Interviewer: A tryptophan on a strand of our target, an ABM domain-containing protein from bacteria, lies in a site flanked by helices and loops. The binder is a nanobody.

Target: MFVAVYWWRVHPGKEDQFRAAWRRGTELITRIYGSLGSRLHRAADGRFVGIAEWPDEETWQHAMDAKMAYDEPETRAAFVDAIADAPHDPLLTLTVTDDLLLRTLDVADEDLGRM

Starting binder: EVQLVESGGGVVQPGGSLRLSCAASGFTFDYGNMYWYRQAAGIERELIASITFYGTTDYVDSVKGRFTISRDNSENTMYLQMNSLRAEDTGLYYCARNSDDGFSWLLLSREDELYWGQGTLVTVSS

How do they meet?

Designer: Every structure and binding outcome here is computed, and none is measured. With each chain numbered sequentially, not by an antibody scheme, the binder's CDR3 loop lies across target Tyr6, Trp8, Met68 and His88. CDR1 and CDR2 meet the target helix carrying Pro73 and Asp81.

Interviewer: How does R110N, in CDR3, affect the thermodynamic favourability of binding?

Designer: It is predicted to go down against the start, our reference until something beats it. Binder Arg110 rests on target His88 and forms a salt bridge with Asp89. Asparagine is probably too short and neutral to substitute, and the mutant has no reliable placement.

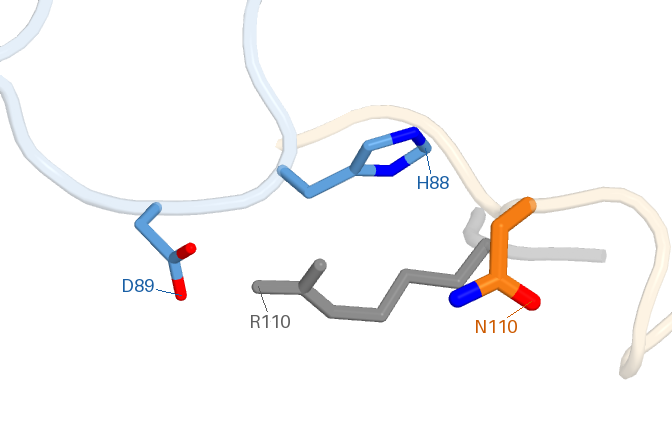
R110N beside target His88 and Asp89, with the old side chain gray, the new one orange and the target's residues blue. Dashes in these pictures mark polar contacts in a single prediction; the discussion ignores those that don't recur across predictions.

Interviewer: What do Y54I, G102Q, F103Q and R110L do to the strength of the complex?

Designer: They weaken it in the prediction, leaving its arrangement uncertain. The binder gives up the Arg110 charge and the Tyr54 ring against the target helix. Its Gly102 and Phe103 only graze the target, but I can't apportion blame.

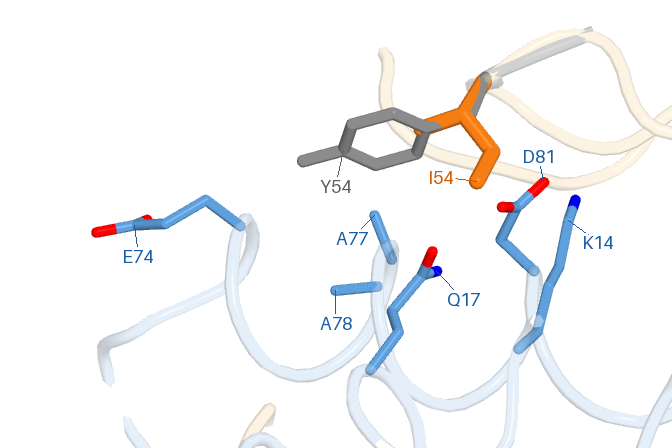
Y54I, laid onto the reference pose, near target Ala77, Ala78 and Asp81.

Interviewer: Does Y54G alone impair binding?

Designer: Yes, predicted binding is impaired, with no trustworthy pose. In CDR2, Tyr54 covers target Ala77, Ala78 and Asp81. Alanines offer a shallow surface for a ring, and glycine presumably leaves it bare.

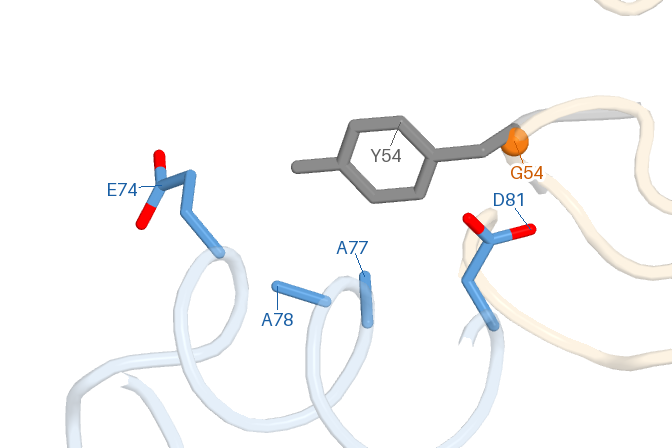
Y54G beside target Ala77, Ala78 and Asp81.

Interviewer: Tighter or looser after S104Y?

Designer: Neither, really, as modelled. Binder Ser104 skims target Lys67 and Arg76. Tyrosine leans on that lysine and gains a backbone hydrogen bond to the arginine, yet the added contact brings no clear benefit. Serine stays.

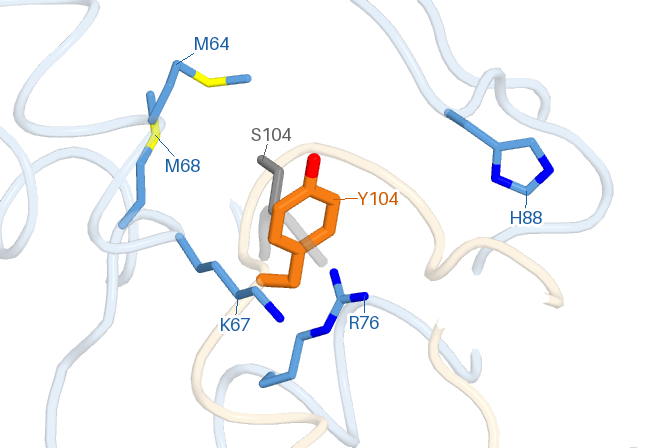
S104Y near target Lys67 and Arg76.

Interviewer: How favourable is binding with Y31R, T52N, F103Y and L106I?

Designer: Far less so, by prediction, and the new contacts are uncertain. In the reference, binder Tyr31 lies along the target helix, Thr52 hydrogen-bonds to target Asp81, and Phe103 is peripheral. Binder Leu106 nestles among target Tyr6, Trp8, Ile29 and Met68. Isoleucine branches nearer the backbone and might fit poorly, though any of these changes could contribute.

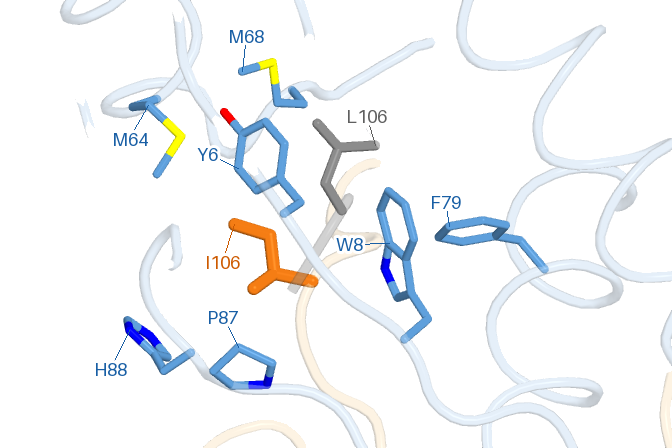
L106I among target Tyr6, Trp8 and Met68.

Interviewer: What does G102Y do to the complex's strength?

Designer: Nothing notable is predicted, so glycine stays. This CDR3 position brushes target Lys67 before, and Ala69 and Tyr70 after. It seems too peripheral for the ring to help.

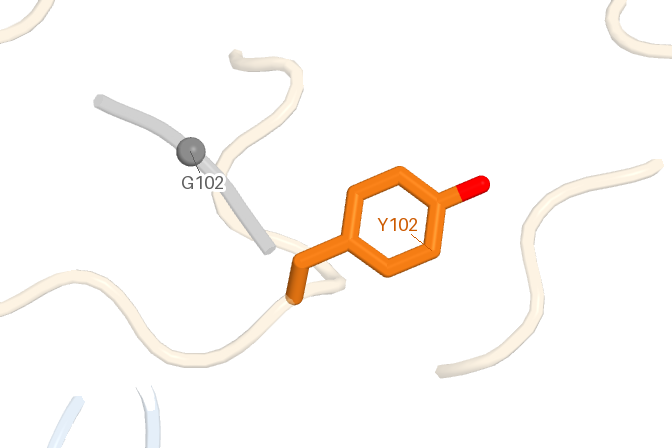
G102Y, with the old binder laid onto the new pose and no target residue close enough to draw.

Interviewer: Do N33M, Y54H, F103T and L107F impair binding?

Designer: No, they greatly improve predicted binding, and this mutant becomes the reference. Binder Phe107 keeps leucine's contacts with target Tyr6, His88 and Asp89, trades Pro87 for Pro90, and adds a backbone hydrogen bond to Arg76. Binder His54 still meets target Ala77 and Asp81, while the binder's Met33 and Thr103 stay marginal. Binder Arg110 gains a hydrogen bond to the target's His88 backbone, and binder Leu108 loses its backbone bond to target Pro87. The phenylalanine may fill its space better, but its effect isn't isolated.

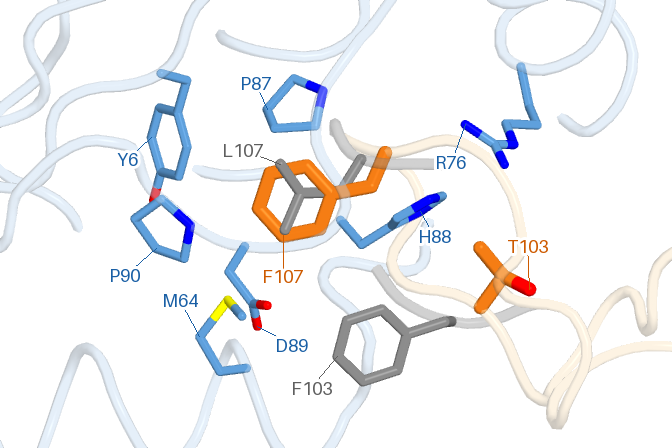
L107F and F103T with target Tyr6, Arg76, His88, Asp89 and Pro90.

Interviewer: Tighter or looser with L108Y?

Designer: Looser, the model says. Binder Leu108 sits against target Val80, Ile83 and Ala86, and tyrosine keeps only the alanine of these. The binder's Phe107 also loses some packing, and its Arg110 loses the new hydrogen bond. The rigid ring probably suits this aliphatic patch poorly and disturbs its neighbours.

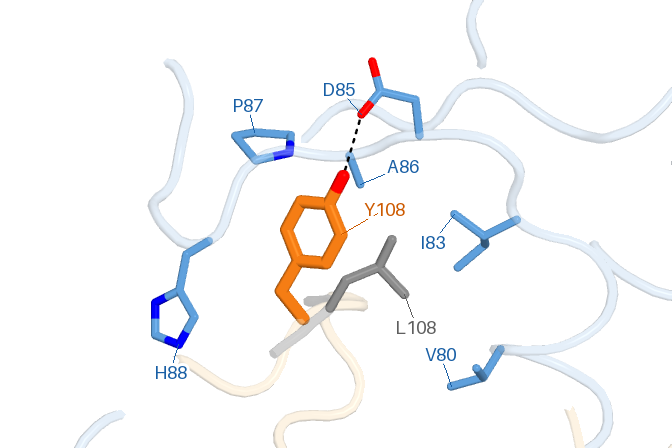
L108Y near target Val80, Ile83 and Ala86.

Interviewer: How does R110Q affect the favourability of binding?

Designer: It falls sharply in the prediction, with no dependable pose. Glutamine is longer than asparagine but also neutral. Both results suggest that target His88 and Asp89 prefer arginine's long, flat-tipped, positive side chain.

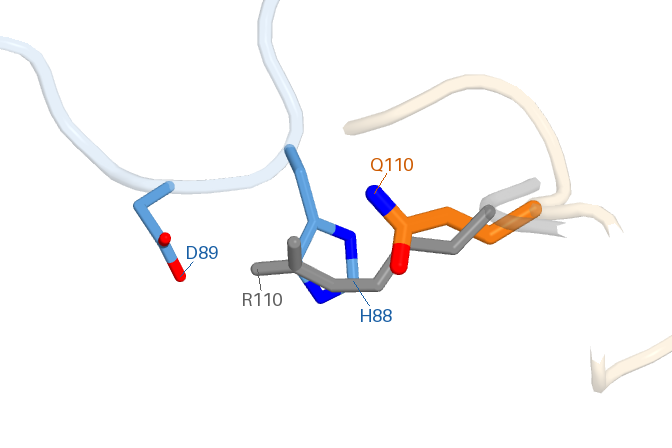
R110Q beside target His88 and Asp89.

Interviewer: What does T56Y do to the strength of the complex?

Designer: It weakens the modelled complex greatly. In CDR2, Thr56 touches target His11 and hydrogen-bonds to Lys14 and Asp81. Tyrosine likely carries its hydroxyl too far out to do the same, though the mutant can't be placed with confidence.

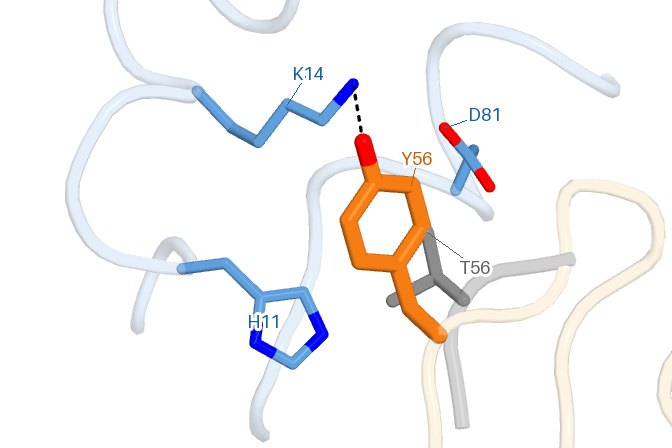
T56Y beside target His11, Lys14 and Asp81.

Interviewer: Do T56E, G102I, S104R and S109D impair binding?

Designer: Yes, computed binding suffers despite new contacts. Binder Glu56 forms a salt bridge with target Lys14, and binder Asp109 with target Arg76, while the new isoleucine and arginine press against target Lys67. But Glu56 also brings negative charge close to target Asp81. That repulsion may outweigh the gains, although the changes aren't separated.

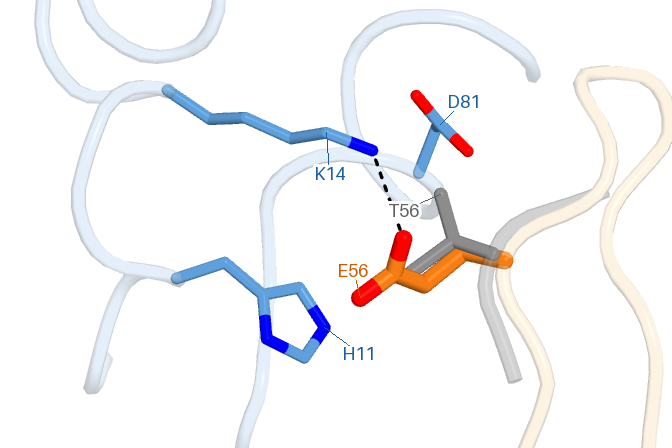
T56E beside target His11, Lys14 and Asp81.

Interviewer: Tighter or looser after T52I?

Designer: Much looser, by prediction, without a settled pose. Binder Thr52 also hydrogen-bonds to target Asp81. Isoleucine keeps the branching but lacks the hydroxyl, so it probably crowds a charged group with hydrocarbon.

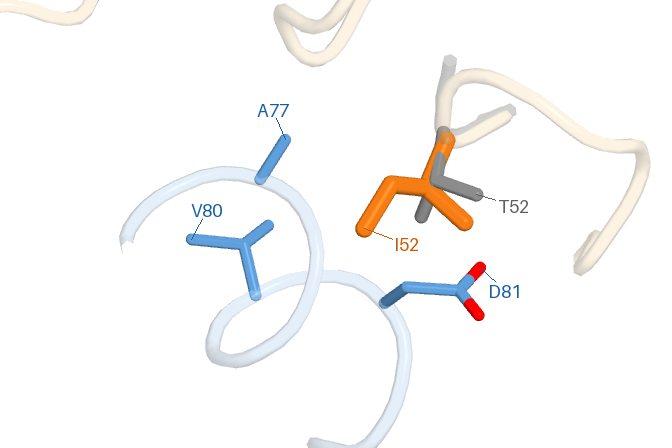
T52I, laid onto the reference pose, near target Ala77, Val80 and Asp81.

Interviewer: How is favourability affected by Y31M, T56R, W105M and R110Q?

Designer: It is expected to drop steeply, and no reliable arrangement emerges. Binder Trp105 spreads over target Met68, Ala69, Tyr70, Pro73 and Arg76, a surface methionine would struggle to cover. But R110Q alone already costs heavily, so this says little about the other changes.

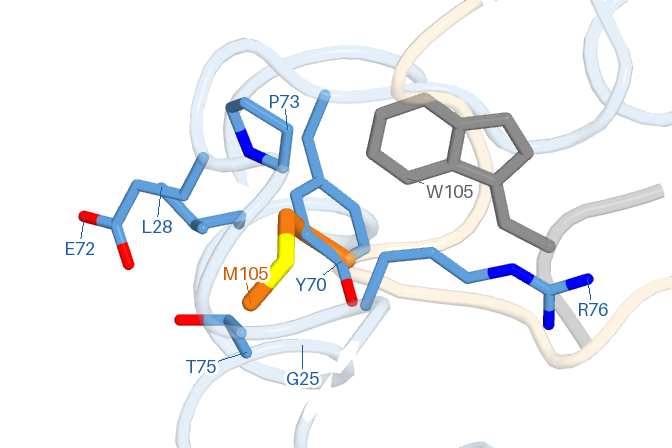
W105M, laid onto the reference pose, near target Tyr70, Pro73 and Arg76.

Interviewer: What do Y31G, M33S, H54Y and S104F do to the complex?

Designer: They weaken it greatly, as computed. Binder Tyr31 covers target Pro73, Glu74 and Ala77, whereas glycine hardly reaches that alanine. On the binder, Ser33 stays marginal, Tyr54 regains target Ala78, and Phe104 meets target Met64. Losing the CDR1 ring is a plausible cause, though unproven.

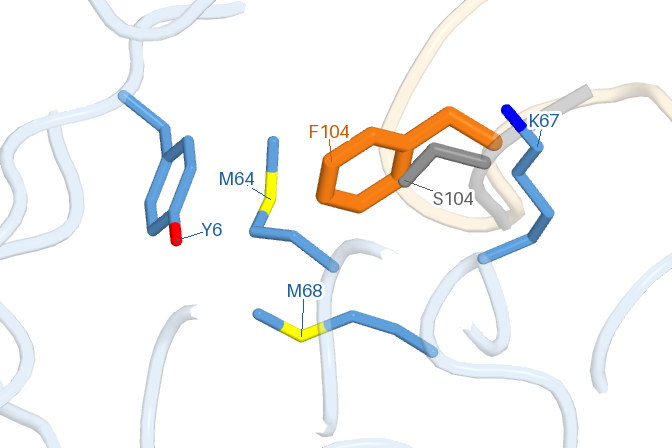
S104F near target Met64, Lys67 and Met68.

Interviewer: Does N98E impair binding?

Designer: No, it improves predicted binding and joins the reference. In CDR3, Asn98 has no steady target partner. Glutamate forms a salt bridge with target Arg76, and binder Ser104 gains a backbone hydrogen bond to the same arginine. Pairing that charge probably explains the gain.

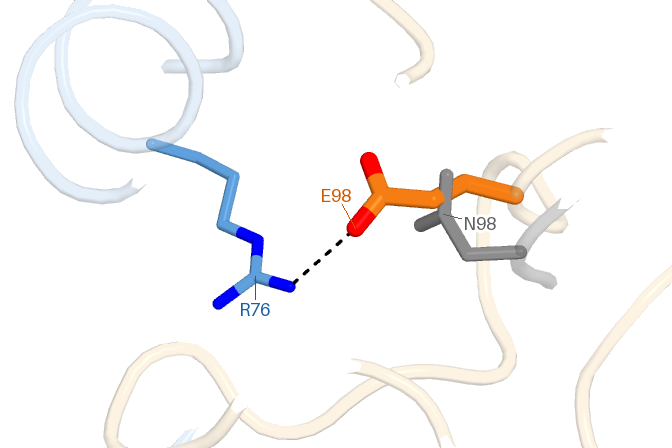
N98E beside target Arg76.

Interviewer: Tighter or looser with F29H?

Designer: Tighter in the model, so this mutant becomes the reference. Either ring in CDR1 rests on target Pro73, and binder Trp105 loses a backbone hydrogen bond to target Arg76. The contacts don't explain the improvement.

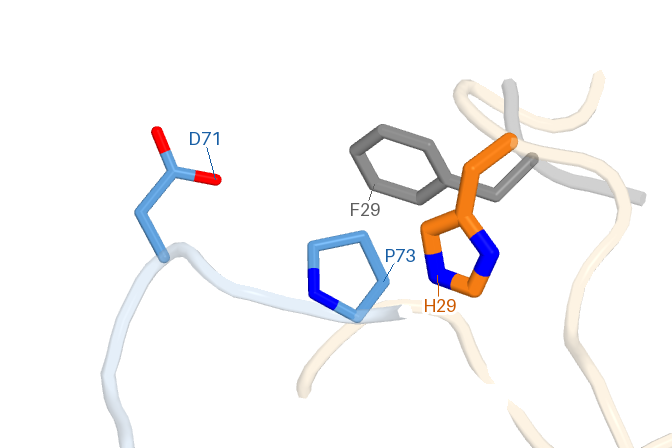
F29H near target Asp71 and Pro73.

Interviewer: How do H29F, E98I, T103A and S104G affect favourability?

Designer: Predicted favourability falls a long way, and the pose is doubtful. The binder loses the helpful His29 and the Glu98 charge that pairs with target Arg76. Its Thr103 makes little contact, but its Ser104 lies against target Lys67, and glycine there might loosen the loop. Their separate costs are unknown.

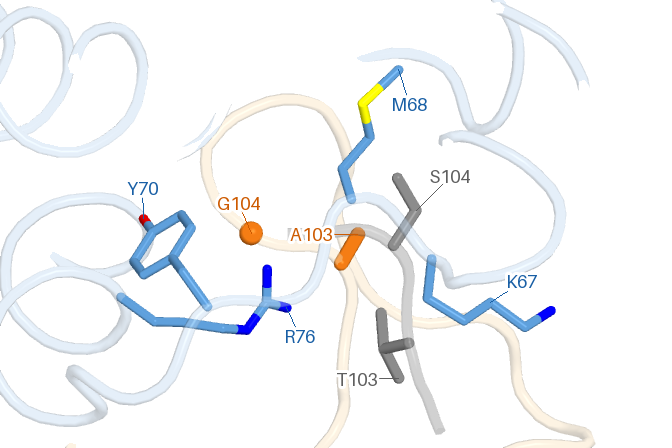
S104G and T103A, laid onto the reference pose, near target Lys67 and Arg76.

Interviewer: What does T103S do to the complex's strength?

Designer: Nothing notable in the prediction, so threonine stays. Both side chains only skirt target Lys67 and Arg76. Binder Trp105 picks up target Trp22 and regains its backbone bond to Arg76, without evident benefit.

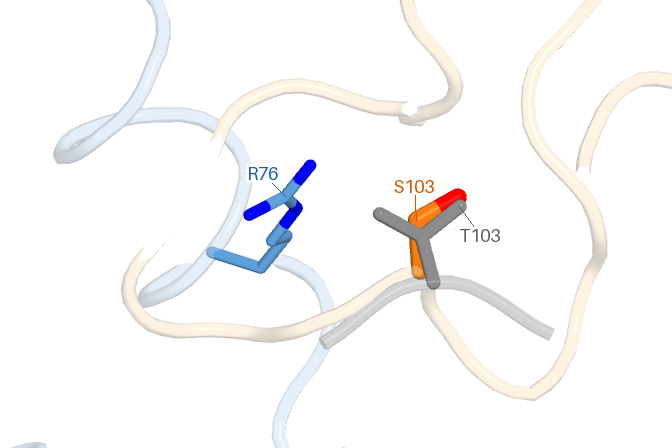
T103S near target Arg76.

Interviewer: Which design ranks best overall?

Designer: The one carrying F29H, N33M, Y54H, N98E, F103T and L107F. Its predicted binding is far better than the start's, and its interface is modelled with confidence.

Final binder: EVQLVESGGGVVQPGGSLRLSCAASGFTHDYGMMYWYRQAAGIERELIASITFHGTTDYVDSVKGRFTISRDNSENTMYLQMNSLRAEDTGLYYCARESDDGTSWLFLSREDELYWGQGTLVTVSS

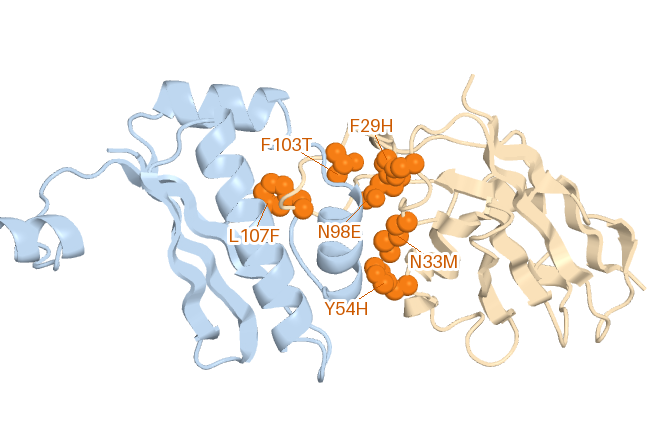
The whole final complex, with the target pale blue, the binder pale orange and side chains that differ from the start as orange spheres.

Interviewer: What does this target want from a binder?

Designer: The predictions favour a hydrophobic CDR3 run of Trp105, Leu106, Phe107 and Leu108, covering target Tyr6, Met68 and Val80, though only position 108 is varied alone. Around it, they favour glutamate at binder position 98 for target Arg76, and arginine at 110. In the final model that arginine holds target His88 without the Asp89 salt bridge, while binder Glu113 pairs with target Lys67.

Along the target helix, they favour rings at binder positions 29, 31 and 54, and small hydroxyl-bearing threonines at 52 and 56 for target Asp81. They argue against bulky, greasy or acidic replacements for those threonines, glycine in place of the rings, tyrosine at 108 and a neutral residue at 110. Adding a ring at binder position 102 or 104 brings no predicted advantage.